The starting design was a helical minibinder of 88 residues, modelled against the toxin CcdB from Providencia. It rested on the target mainly through its second helix and the preceding loop, with the first helix alongside. All structures and binding outcomes described here were computed rather than measured.

Target sequence: MQFIVYEYKRVSHYKMFIDVQSDIVDTPGRRMVIPLVESHNLSEIVNHLLFPIVKVNGNDYRVMTTELSSVSGSVMGEVIADISADADTIKNAINVLFWGI

Starting design: MSQKERELVRLGIDYAPEYIDRLQEPGLDPDEAEMLSSGLIFPMRVLLRAAGREEEIPEVTRLARAKDPESLERVGEIYRELVRAIRQ

The binder's acidic Asp29, Asp31 and Glu32 met a target patch containing Tyr8, Arg10, His13 and Arg30, while its Met35 and Phe42 supplied nonpolar packing further along helix 2.

## Variant 1

E7D, R22W and G39Y were made together. Binder Glu7 had grazed target Val46 and Asn47, Arg22 had grazed target Tyr14, and Gly39 had shared a backbone hydrogen bond with target Thr66. The variant was predicted to bind far worse than the starting design and could not be placed reliably. Tyrosine may have crowded the close backbone approach, although its effect was not isolated.

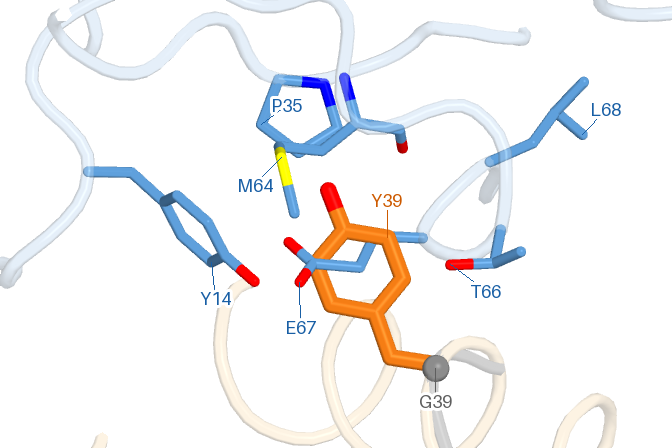
G39Y overlaid on the earlier pose, with the old side chain gray, the new one orange and target residues, including Thr66 and Glu67, blue. Each close-up shows one of several predicted models, with close polar atoms joined by dashes; the text counts only contacts that most of the models share.

## Variant 2

Y15K replaced a helix 1 tyrosine that lightly touched target Leu42 and Val46. The modelled complex appeared far less stable than the starting one, with no dependable binding arrangement. Such light contacts did not explain so large a loss.

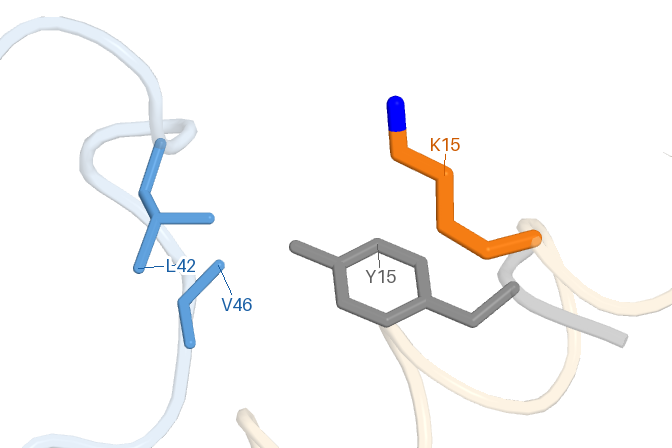
Y15K on the earlier pose, beside target Leu42 and Val46.

## Variant 3

M35N altered the helix 2 methionine lying against target Tyr8, Tyr14, Pro35 and Ser69. Predicted recognition deteriorated sharply, leaving the binder's position uncertain. A short, polar asparagine probably could not fill this largely hydrophobic pocket.

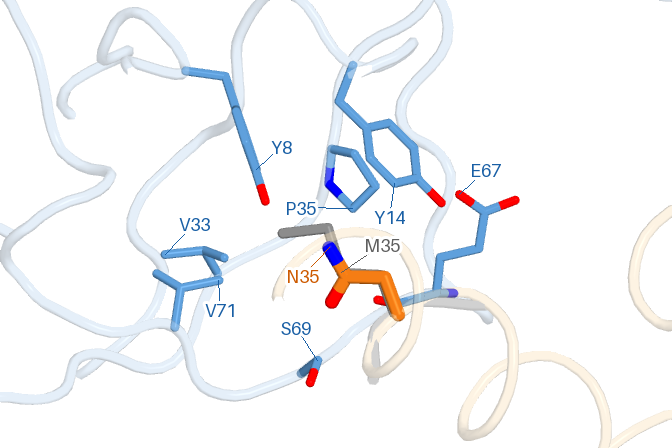
M35N on the earlier pose, among target Tyr8, Tyr14 and Pro35.

## Variant 4

L11F, Y15K, E34N and L36A changed residues with only glancing contacts: Leu11 with target Val46, Asn47 and Phe51, Tyr15 with target Leu42 and Val46, Glu34 with target Ser69, and Leu36 with target Tyr14. The variant was predicted to bind better and became the best design so far.

Binder Phe11 now rested against target Val46 and Phe51, while the other new side chains made little or no contact. Elsewhere, binder Glu7 engaged target Ile45 and binder Arg22 engaged target His13 and Tyr14, but Ser38 lost its hydrogen bond to target Leu68 and Phe42 its packing against target Leu97. The larger ring plausibly covered the hydrophobic patch better, though no single substitution could be credited. Y15K, damaging alone, was tolerated in this company.

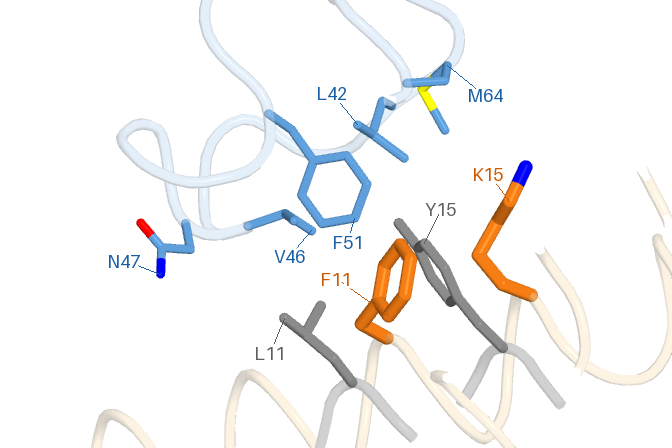
L11F and Y15K near target Leu42, Val46, Phe51 and Met64.

## Variant 5

K4E, S38N and E70A came next. Binder Ser38 had lain against target Glu67, whereas binder Lys4 and Glu70 had no persistent target contact. The modelled complex appeared more stable than the best design so far, and all three substitutions were kept. Only Asn38 gained a contact, a hydrogen bond to the backbone of target Leu68. Its longer side chain may have helped by restoring the bond serine had lost.

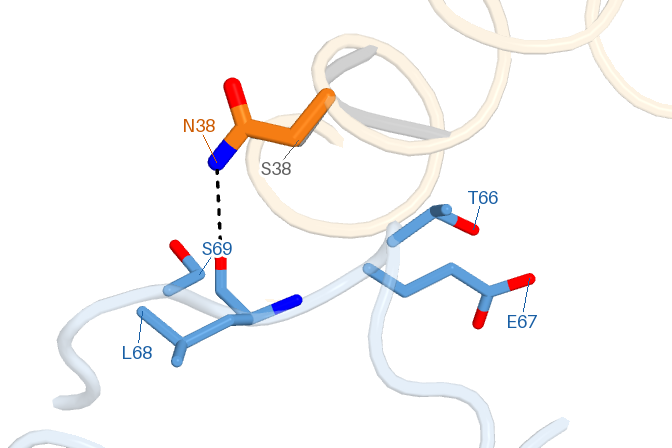
S38N beside target Glu67 and Leu68.

## Variant 6

P43A replaced a helix 2 proline that made no lasting contact with the target. Predicted recognition improved, and the substitution was carried forward. Alanine made no lasting contact either, so the benefit was probably indirect: proline disrupts helical hydrogen bonding, and removing it may have steadied the main binding helix.

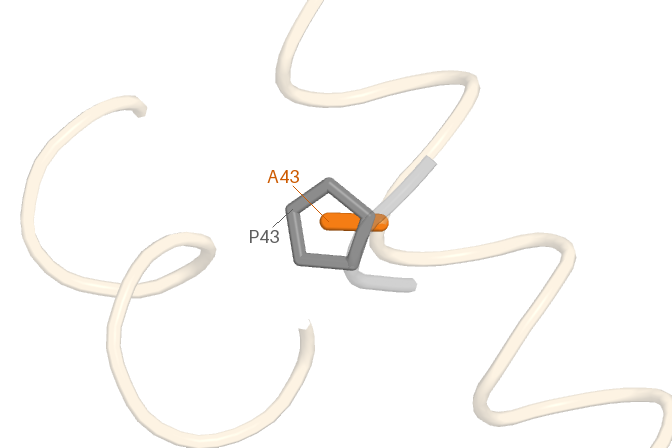
P43A, with no target residue near enough to draw.

## Variant 7

E5Q, E7Q, K15L and N34D were combined. Binder Glu5 had no stable contact, Glu7 lay against target Ile45, Lys15 brushed target Met64 and Glu67, and Asn34 brushed target Ser69. The variant was predicted to bind worse than the best design so far. Gln7 merely grazed target Asn47, and Leu15 had no steady partner. Lost packing, or the loss of a positive charge near target Glu67, may have contributed.

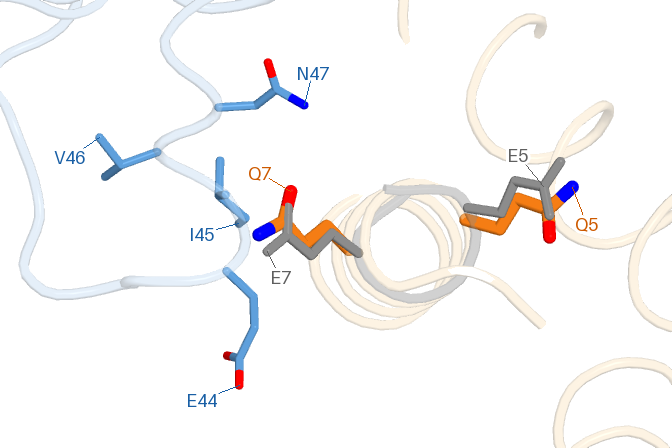
E7Q and E5Q with target Ile45 and Asn47.

## Variant 8

E7L, F11Y, Y19G and N34T mostly altered helix 1. Binder Glu7 had contacted target Ile45, Phe11 had covered target Leu42, Val46 and Phe51, Tyr19 had hydrogen-bonded to target Glu67, and Asn34 had skimmed target Ser69. The computed complex appeared far less stable.

Tyr11 gained a hydrogen bond to target Thr66 but retained only target Phe51 as a packing partner. Leu7 made scant contact and Gly19 no steady one. Reduced packing and a helix-weakening glycine were both plausible causes.

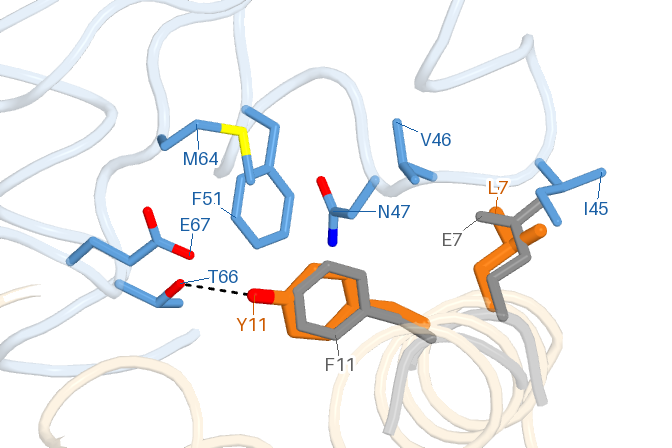
F11Y and E7L near target Ile45, Phe51 and Thr66.

## Variant 9

E7R, R22K and D29E changed the binder's partners for target Ile45, for target His13 and Tyr14, and for target Tyr8 and Arg10, respectively. Predicted recognition deteriorated. Lys22 preserved the arginine's contacts, but Arg7 only brushed target Ile45, and Glu29 lacked the aspartate's salt bridge to target Arg10. Binder Met35 also lost its packing against target Tyr8. The contributions could not be separated from this variant alone.

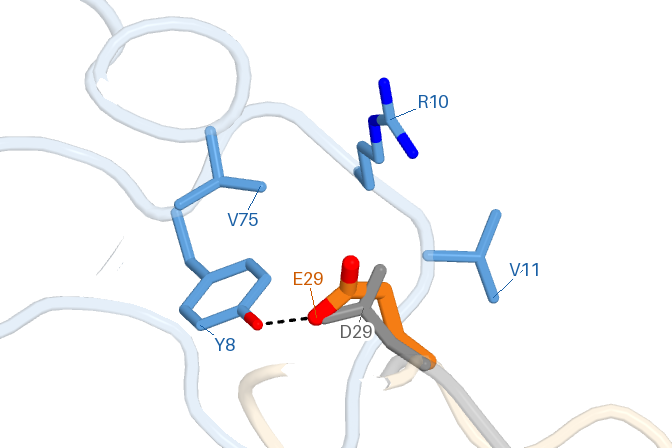
D29E beside target Tyr8 and Arg10.

## Variant 10

D31L, E32R and N34F all fell in helix 2. Binder Asp31 had formed salt bridges with target Arg10 and Arg30, Glu32 had hydrogen-bonded to target Ser12 and His13, and Asn34 had grazed target Ser69. The variant was predicted to bind far worse, and no convincing arrangement emerged. Removing two acids and adding a positive charge probably spoiled the match to this basic patch.

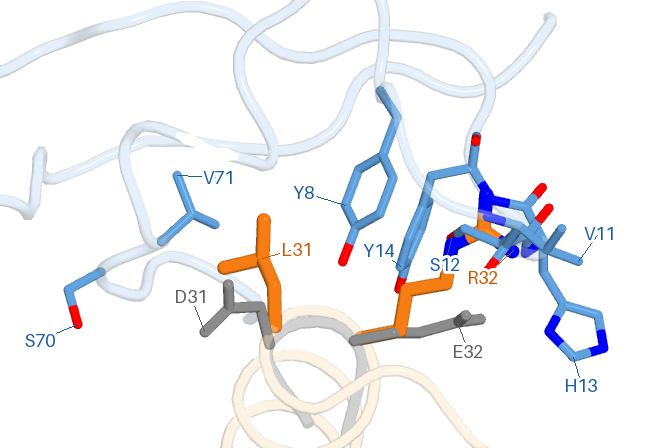
D31L and E32R on the earlier pose, near target Ser12, His13 and Val71.

## Variant 11

R22Y, D31L and N38Q replaced the binder residues bonded to target Tyr14, to target Arg10 and Arg30, and to the backbone of target Leu68, respectively. The modelled complex appeared far less stable than the best design so far, and its geometry was uncertain. Leucine's inability to form salt bridges was again a likely factor, though not an isolated one.

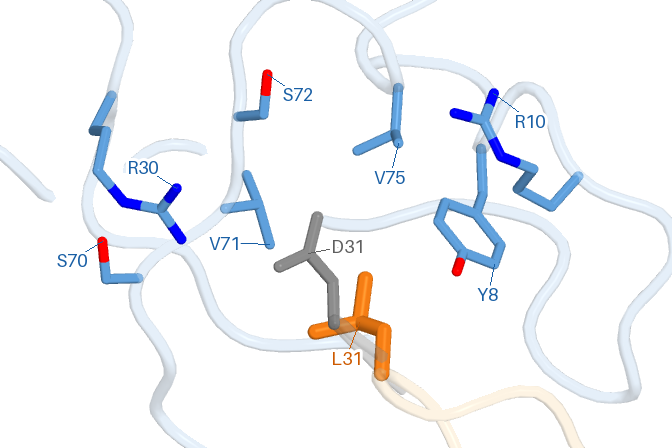
D31L among target Arg10, Arg30 and Ser72.

## Variant 12

D29E alone lengthened the loop aspartate that hydrogen-bonded to target Tyr8 and formed a salt bridge with target Arg10. Predicted recognition continued essentially unaltered, and the substitution was not adopted. Glutamate kept the hydrogen bond and packing without the salt bridge. That bridge therefore seemed dispensable, pointing to E7R or R22K as the likelier source of the decline in variant 9.

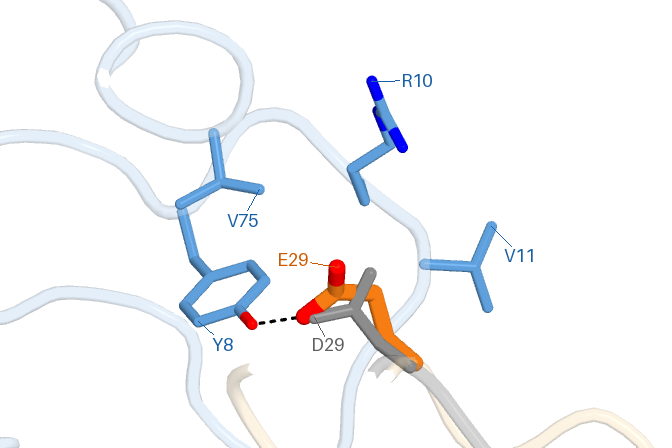
D29E with target Tyr8, Arg10 and Val11.

## Variant 13

E7R, L8F and N38M were introduced together. Binder Glu7 had rested on target Ile45, Leu8 had skimmed target Leu50, and Asn38 had bonded to the backbone of target Leu68. The variant was predicted to bind far worse and had no trustworthy placement. Methionine lacks asparagine's hydrogen-bonding amide, which may have mattered, as may the charge reversal at binder position 7.

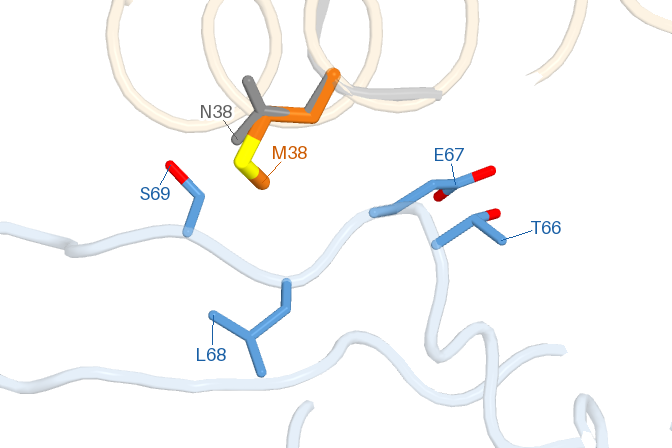
N38M on the earlier pose, beside target Glu67 and Leu68.

## Variant 14

D31R changed only the aspartate that paired with target Arg10 and Arg30, lay against target Val71 and Val75, and bonded to the backbone of target Ser72. The computed complex appeared far less stable, and the binder could not be positioned with confidence. A bulky cation was probably repelled by the target arginines. Together with both D31L variants, this suggested a need for negative charge here.

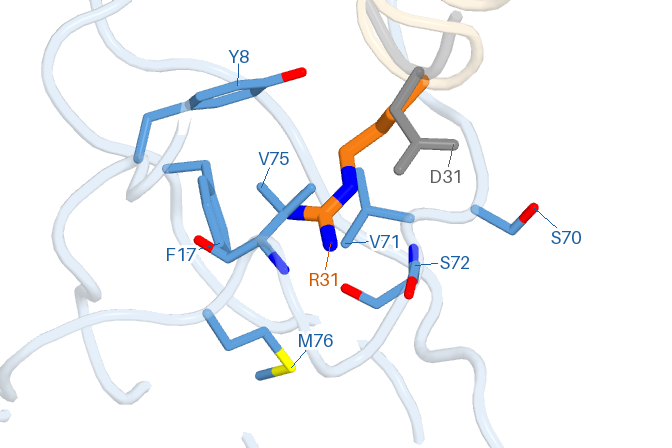
D31R on the earlier pose, near target Val71, Ser72 and Val75.

## Variant 15

E7T, F11V, E32W and G39N spanned both binding helices. Binder Glu7 and Phe11 had covered the hydrophobic patch around target Ile45 and Val46, Glu32 had bonded to target Ser12 and His13, and Gly39 had brushed target Thr66 and Glu67. Predicted recognition deteriorated greatly, with no reliable arrangement. Tryptophan probably could not reproduce glutamate's hydrogen bonds, but any of the substitutions might have contributed.

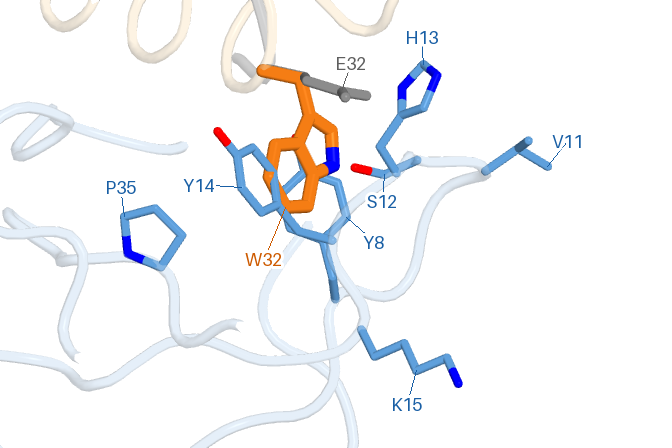
E32W on the earlier pose, beside target Ser12, His13 and Tyr14.

## Variant 16

E4K, F11L, K15Y and N34E restored four starting residues. Binder Phe11 had covered target Leu42, Val46 and Phe51, while binder Glu4, Lys15 and Asn34 made only light contacts. The variant was predicted to bind far worse than the best design so far.

Leu11 no longer packed against target Leu42, although Tyr15 took up that contact and hydrogen-bonded to the backbone of target Ser43. Binder Met35 lost its packing against target Tyr8. Poorer packing at binder positions 11 and 35 may have outweighed the gains, but the contacts did not fully explain the decline.

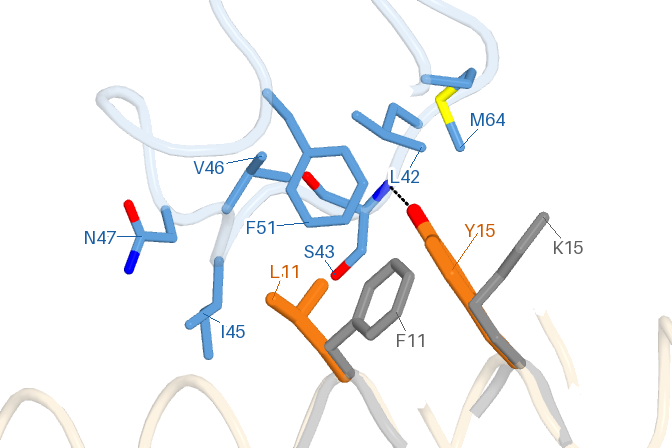
F11L and K15Y near target Leu42, Ser43, Val46 and Phe51.

## The resulting interface

The best design overall was variant 6, predicted to bind far better than the start, with a confidently modelled interface. It carried K4E, L11F, Y15K, E34N, L36A, S38N, P43A and E70A.

Final design: MSQEERELVRFGIDKAPEYIDRLQEPGLDPDEANMASNGLIFAMRVLLRAAGREEEIPEVTRLARAKDPASLERVGEIYRELVRAIRQ

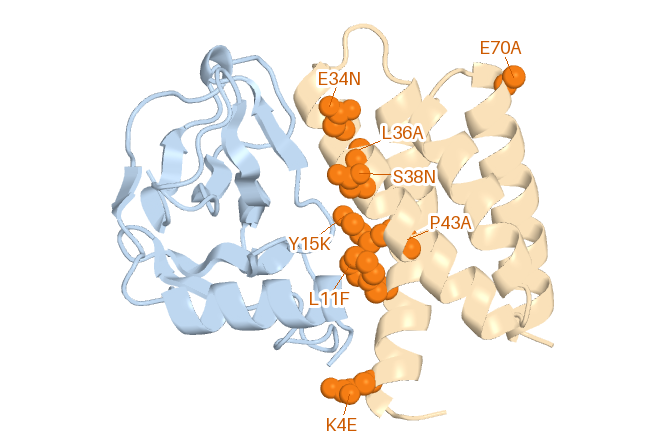
The final complex, with the target pale blue, the binder pale orange and side chains differing from the start as orange spheres.

The predictions favored a binder that offered acidic residues to the target's basic patch and nonpolar ones to its hydrophobic surfaces. Single substitutions gave the clearest support to binder Asp31 against target Arg10 and Arg30, to Met35 among target Tyr8, Tyr14 and Pro35, and to alanine over proline at binder position 43. Position 29 accepted either acid.

Combined substitutions more tentatively favored the binder's Phe11 and Glu7 for packing, its Tyr19, Arg22, Glu32 and Asn38 for hydrogen bonding, and its small Gly39. Binder Glu25 and Phe42 also made contacts but were never varied. The predictions argued against positive or nonpolar replacements at binder positions 31 and 32, a short polar residue at 35, and larger side chains at 39, where helix 2 passed close to the target.